The target is a bacterial TfoX/Sxy family protein, with the sequence: MTEDEVLIERIRPLLEGRAGFSEKKMFGGVCFLINGNMCLGTWKGSLIVRLGKDKHEETLARPHTQPANITGRVMKGWALVEPAGLESERDLKTWVGEAATFAESLPPK

The starting antibody Fv, its heavy (HC) and light (LC) chains each numbered sequentially, is: VH: QVQLVQSGAEVKKPGASVKVSCKAFGYTFTDYEIHWVRQAPGQGLEWVGWIDPKNGNTNYAQKFQGRVTMTRDTSISTAYMELSRLRSDDTAVYYCARDNWFINALDIWGQGTMVTVSS VL: DIQMTQSPSSVSASVGDRVTIACRASESEISAYNWYQQRPGKAPQLLIYAASNLASGVPSRFSGSGSGTDFTLTINSLQPEDFATYYCQQQGALRSTFGGGTKLEIK

All structures and binding effects described here come from computation rather than measurement.

The HC N104M + LC A32K variant is predicted to be strongly detrimental. In the starting design, HC N104 hydrogen-bonds to the backbone of target F27, which LC A32 only grazes. Methionine cannot supply that side-chain bond, and lysine adds bulk and charge beside an aromatic residue. Either could matter, but the variant has no reliable pose, and the starting design remains the running best.

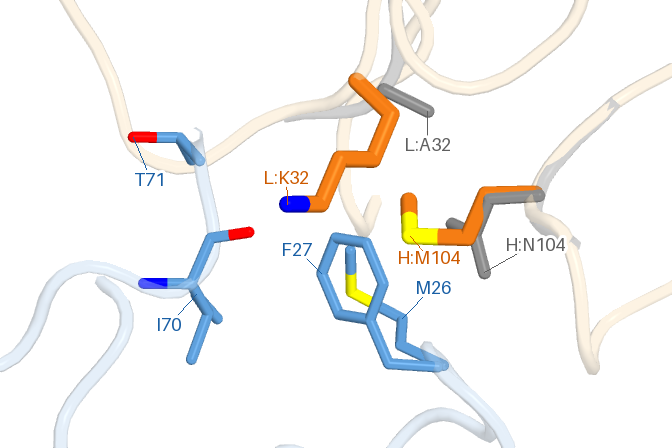
HC N104M + LC A32K is laid onto the earlier pose near target M26, F27, I70 and T71, with old side chains gray, new ones orange and target residues blue. In every panel, a dashed line is a polar contact in that particular model; the discussion ignores those that don't recur across predictions.

For LC S28T + LC E29A, the predicted binding outlook is negative. Both original residues lie in CDR-L1 and brush target M75, and LC E29 also approaches target K109. Removing an acid near that lysine may cost some attraction, although the variant's placement is too uncertain to confirm this.

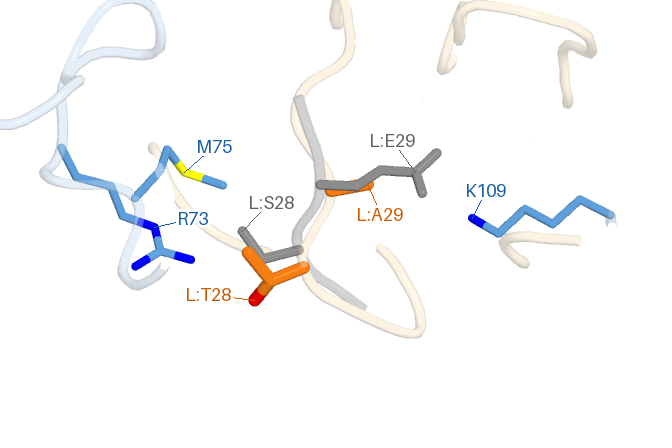
LC S28T + LC E29A is laid onto the earlier pose near target R73, M75 and K109.

Following HC N104D + LC I30M, the modelled complex is far more stable. In CDR-H3, HC D104 keeps the hydrogen bond to the target F27 backbone and now rests against target M26 and F27. LC M30 retains the isoleucine's contacts with target F27, M38, M75 and W78 and also reaches I70, suggesting that a longer, flexible side chain fits this hydrophobic patch better.

Elsewhere, HC D99 gains a salt bridge to target K24, HC D31 a backbone hydrogen bond to target K25, and LC L94 contact with target K109, while LC A93 loses its backbone bond to target K24. The credit cannot be divided between the substitutions, and both pass into the running best.

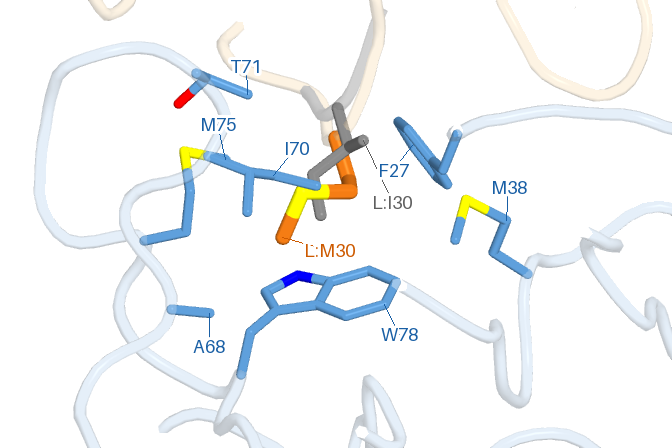
LC I30M is shown among target F27, M38, A68, I70, T71, M75 and W78.

The computed verdict on HC F102A + HC D104N + LC L94A is strongly detrimental. The alanines largely give up the packing of HC F102 on target G28 and of LC L94 on target G36 and K109, probably because they are too short. HC N104 still touches target M26 but loses its hold on F27, and the bridge from HC D99 to target K24 disappears. Renewed contacts at LC A93 do not compensate, and the variant is set aside.

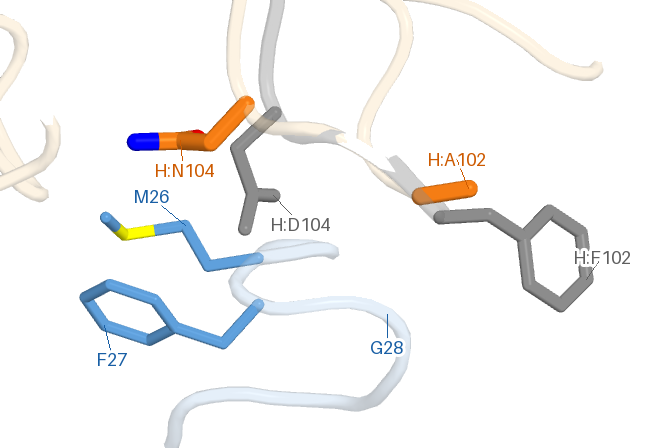
HC F102A + HC D104N is shown beside target M26, F27 and G28.

For HC H35Q + HC W101Q + LC Q91E, the predicted binding outlook is positive. LC Q91 in CDR-L3 hardly reaches target M26, whereas the glutamate forms a salt bridge with target K24. HC Q101 trades the tryptophan's packing on target G28 and G29 for M26, keeping contact with K25 and the main-chain hydrogen bond to G28, though not the one to F27. HC position 35 stays at the margin of target K24.

Around target K25, HC D52 gains a salt bridge, HC E33 gains packing and a bond to the backbone, and the like charge of HC K54 is no longer close. Better charge pairing with these lysines plausibly explains the gain, though no substitution is isolated. All three join the running best.

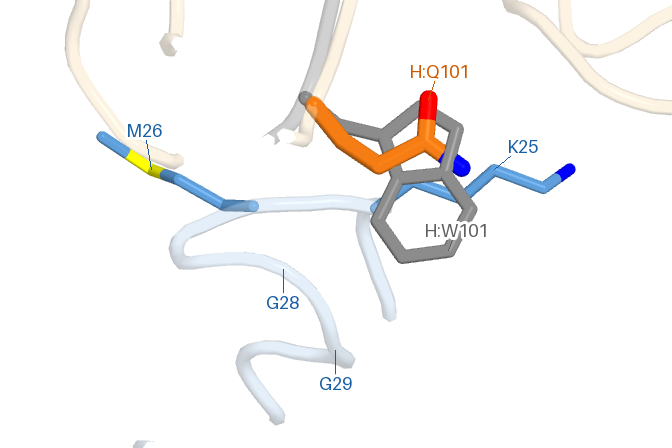
HC W101Q is shown with target K25, M26, G28 and G29.

Following HC D52E + LC E91A, the complex is predicted to be far less stable. In the running best, HC D52 pairs with target K25 and LC E91 with target K24. Alanine removes the latter charge, and the longer glutamate may misplace the former. Without a dependable pose, both explanations remain inferences.

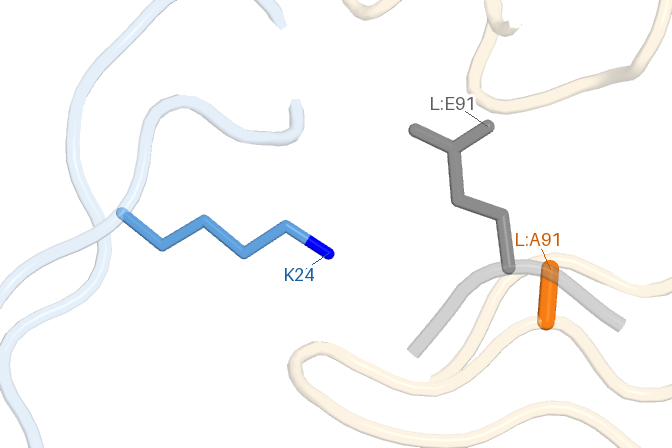
LC E91A is shown next to target K24.

The HC E33D + LC L94T variant is computed to be detrimental. HC D33 forms salt bridges with target K24 and K25 but lacks the glutamate's packing and backbone bond at K25. LC T94 keeps the leucine's contacts with target L33 and G36 but loses K109, and LC A93 slips off target L33. The shorter side chains may sacrifice close fit even though charge pairing survives.

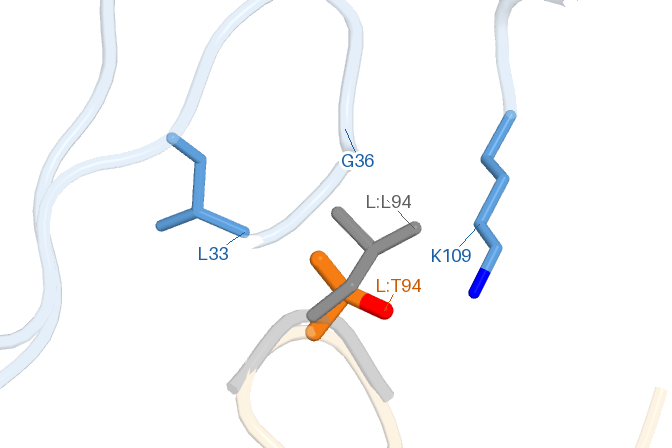
LC L94T is shown with target L33, G36 and K109.

For HC F102M + LC E29D, the expected binding outlook is strongly negative. In the running best, HC F102 lies against target G28 and LC E29 forms a salt bridge with target K109. A flat ring may cover the glycine better than methionine does, and aspartate may fall short of the lysine, but the new contacts cannot be assigned with confidence.

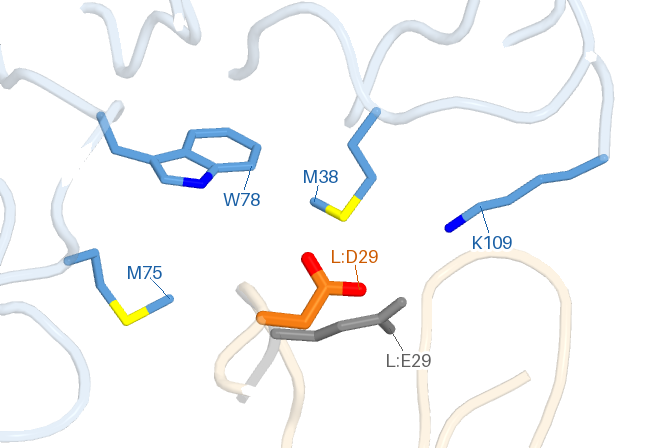
LC E29D is shown near target M38, M75, W78 and K109.

Following HC Q35H + HC Q101F + LC A93I, the modelled complex is much less stable. HC H35 makes no lasting target contact, and HC F101 keeps the main-chain bond to target G28 while losing M26. LC I93 exchanges the alanine's contact with target C31 for M26, M38 and a backbone bond to K24. Meanwhile, HC E33 and HC D52 release target K25, and HC K54 again lies near it. The loss around that lysine appears to outweigh the added packing.

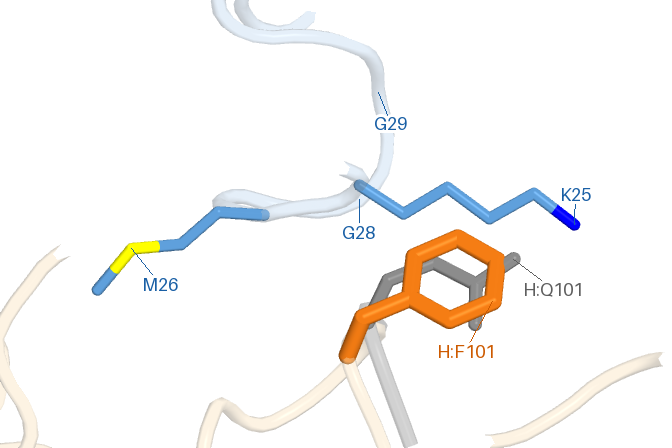
HC Q101F is shown with target K25, M26, G28 and G29.

The predicted verdict on HC D99L + LC A93I is strongly detrimental. Leucine forfeits the salt bridge from HC D99 to target K24 and finds no steady contact in its place. LC I93 makes the same contacts as in the preceding variant, and target K25 loses the same partners. Because the two variants share only LC A93I, extra bulk there may be what shifts the interface, although it is never tested alone.

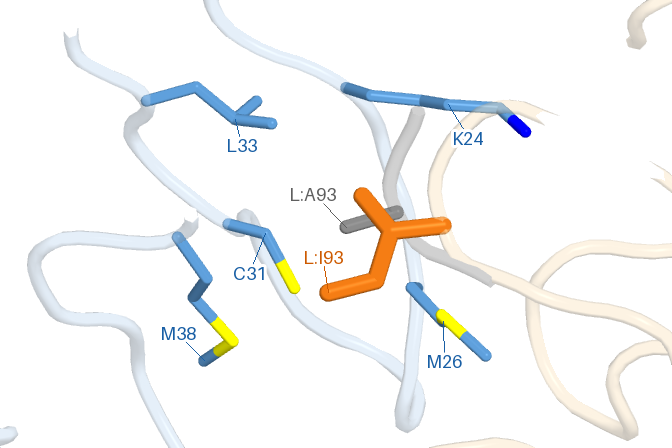
LC A93I is shown among target K24, M26, C31, L33 and M38.

For HC W50Y + LC A93Y + LC R95W, the computed binding outlook is strongly negative. HC W50 in CDR-H2 ordinarily lies along target K24, LC A93 fits against target C31 and L33, and LC R95 just brushes target K109. No trustworthy pose emerges. Crowding by LC Y93 would agree with the isoleucine variants, but the other substitutions may contribute as much.

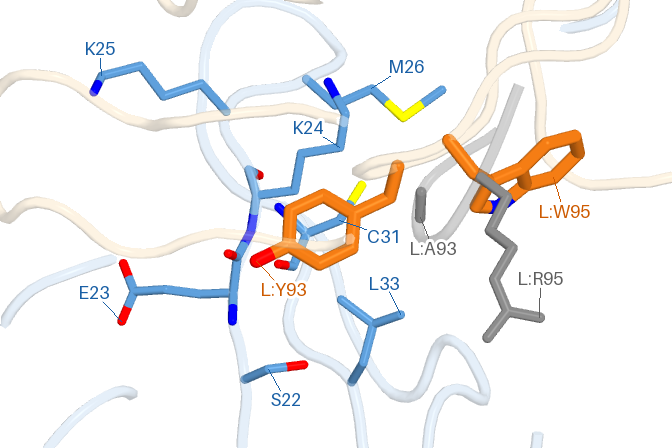
LC A93Y + LC R95W is laid onto the earlier pose near target S22 through M26, C31 and L33.

Following HC E33D + HC Q101L, the complex is expected to be far less stable. Both original residues contact target K25, with HC E33 also bridging to K24 and HC Q101 touching M26. The new arrangement is unresolved. Aspartate may again lose the packing on target K25, while leucine puts a nonpolar group beside a charged region.

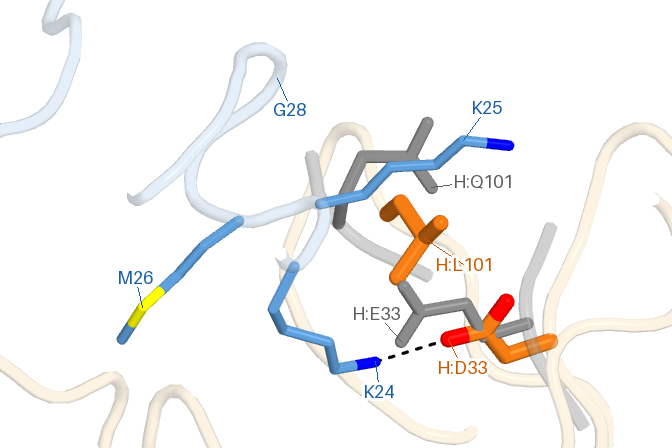
HC E33D + HC Q101L is shown with target K24, K25, M26 and G28.

The HC D52Y + HC D104G + LC A93P variant is predicted to be strongly detrimental. It removes the acid that pairs with target K25 and the side chain that bonds to the target F27 backbone, while proline constrains CDR-L3 beside target C31 and L33. Any of these could be costly, and the model is too uncertain to separate them.

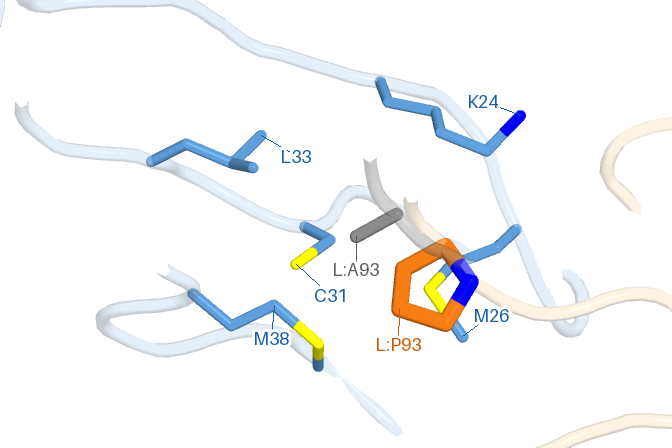
LC A93P is shown among target K24, M26, C31, L33 and M38.

For HC F102M + LC R95S, the predicted binding outlook is strongly negative. The ring over target G28 is again replaced, and again no clear pose results. Since LC R95 has only glancing contact with target K109, suspicion falls on HC F102M, although the arginine could support its own loop in ways that target contacts do not reveal.

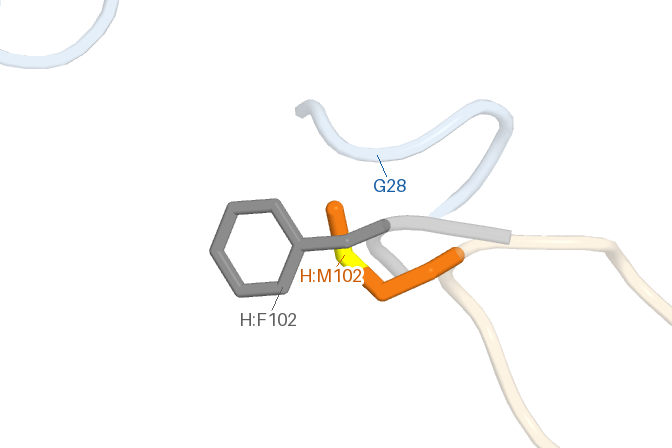
HC F102M is shown against target G28.

Following HC D31P + HC F102L + HC D104K, the modelled complex is far less stable. In the running best, HC D31 only skims target K25, but HC F102 and HC D104 engage the target loop at G28 and F27. Losing the ring and reversing a charge near a lysine-rich stretch are both plausible causes, though no reliable structure is available to check them.

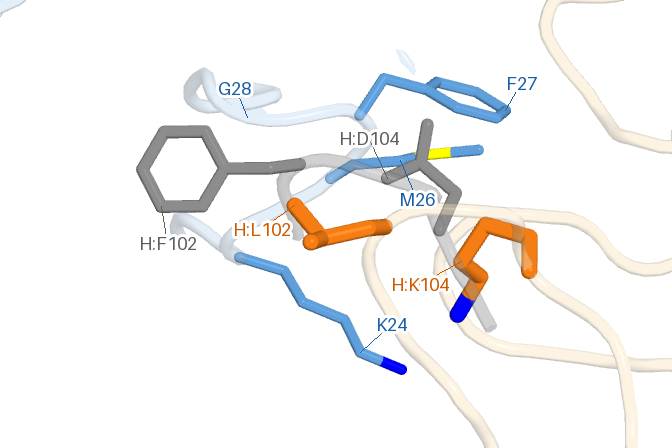
HC F102L + HC D104K is shown with target K24, M26, F27 and G28.

The computed verdict on HC E33Q + HC F102Q is strongly detrimental. HC Q33 has the glutamate's length without its charge, and the salt bridge to target K24 and the grip on K25 fade to slight contact. HC Q102 scarcely meets target G28, and HC K54 comes close to target K25. Together with the aspartate variants, this suggests that HC position 33 needs both charge and reach, though each test includes a second substitution.

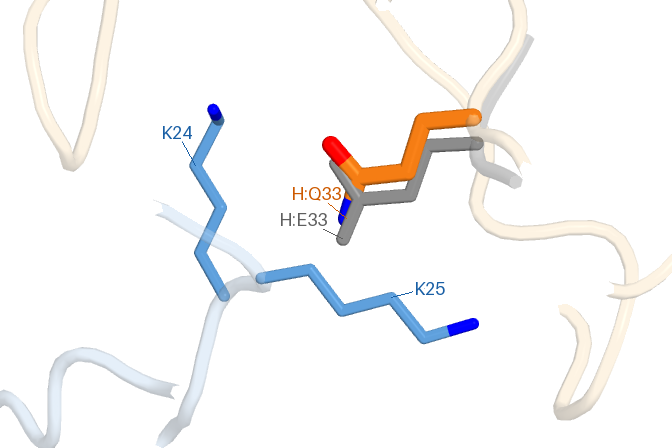
HC E33Q is shown beside target K24 and K25.

The best design overall therefore carries HC H35Q + HC W101Q + HC N104D + LC I30M + LC Q91E. It is predicted to bind far better than the starting design, with moderate confidence in the modelled interface. Its sequence is: VH: QVQLVQSGAEVKKPGASVKVSCKAFGYTFTDYEIQWVRQAPGQGLEWVGWIDPKNGNTNYAQKFQGRVTMTRDTSISTAYMELSRLRSDDTAVYYCARDNQFIDALDIWGQGTMVTVSS VL: DIQMTQSPSSVSASVGDRVTIACRASESEMSAYNWYQQRPGKAPQLLIYAASNLASGVPSRFSGSGSGTDFTLTINSLQPEDFATYYCQQEGALRSTFGGGTKLEIK

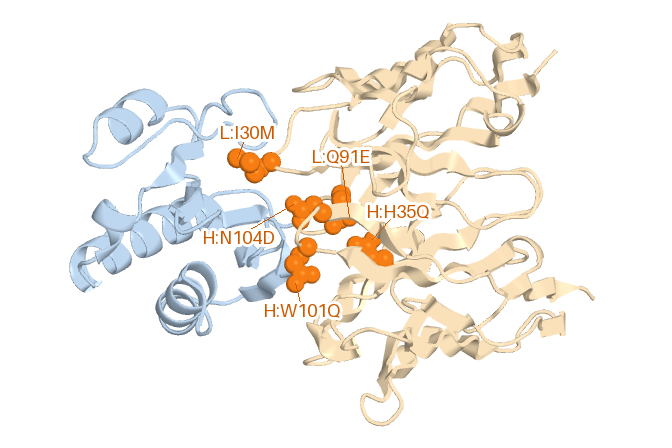
The whole final complex is shown with the target pale blue, the binder pale orange and side chains that differ from the start as orange spheres.

Against this target, the predictions favor a binder that surrounds the adjacent strand lysines with acids of suitable length. HC E33, HC D99 and LC E91 pair with target K24, with HC W50 packed alongside, while HC D52 and HC E33 hold target K25. LC E29 supplies a further acid for target K109. Along target M26 to G28, the favored combination is glutamine at HC 101, an aromatic ring at HC 102 and aspartate at HC 104. The nonpolar surfaces are best served by methionine at LC 30, among target F27, M38, I70, M75 and W78, by a small alanine at LC 93 against target C31 and L33, and by leucine at LC 94.

The predictions disfavor variants that neutralize or resize the lysine-binding acids, enlarge LC A93, shorten LC L94, replace HC F102 or leave HC K54 close to target K25. Because every variant combines substitutions, these preferences are firmer as a pattern than at any single position. That pattern favors added hydrophobic contact only where the charge pairing around target K24 and K25 is preserved.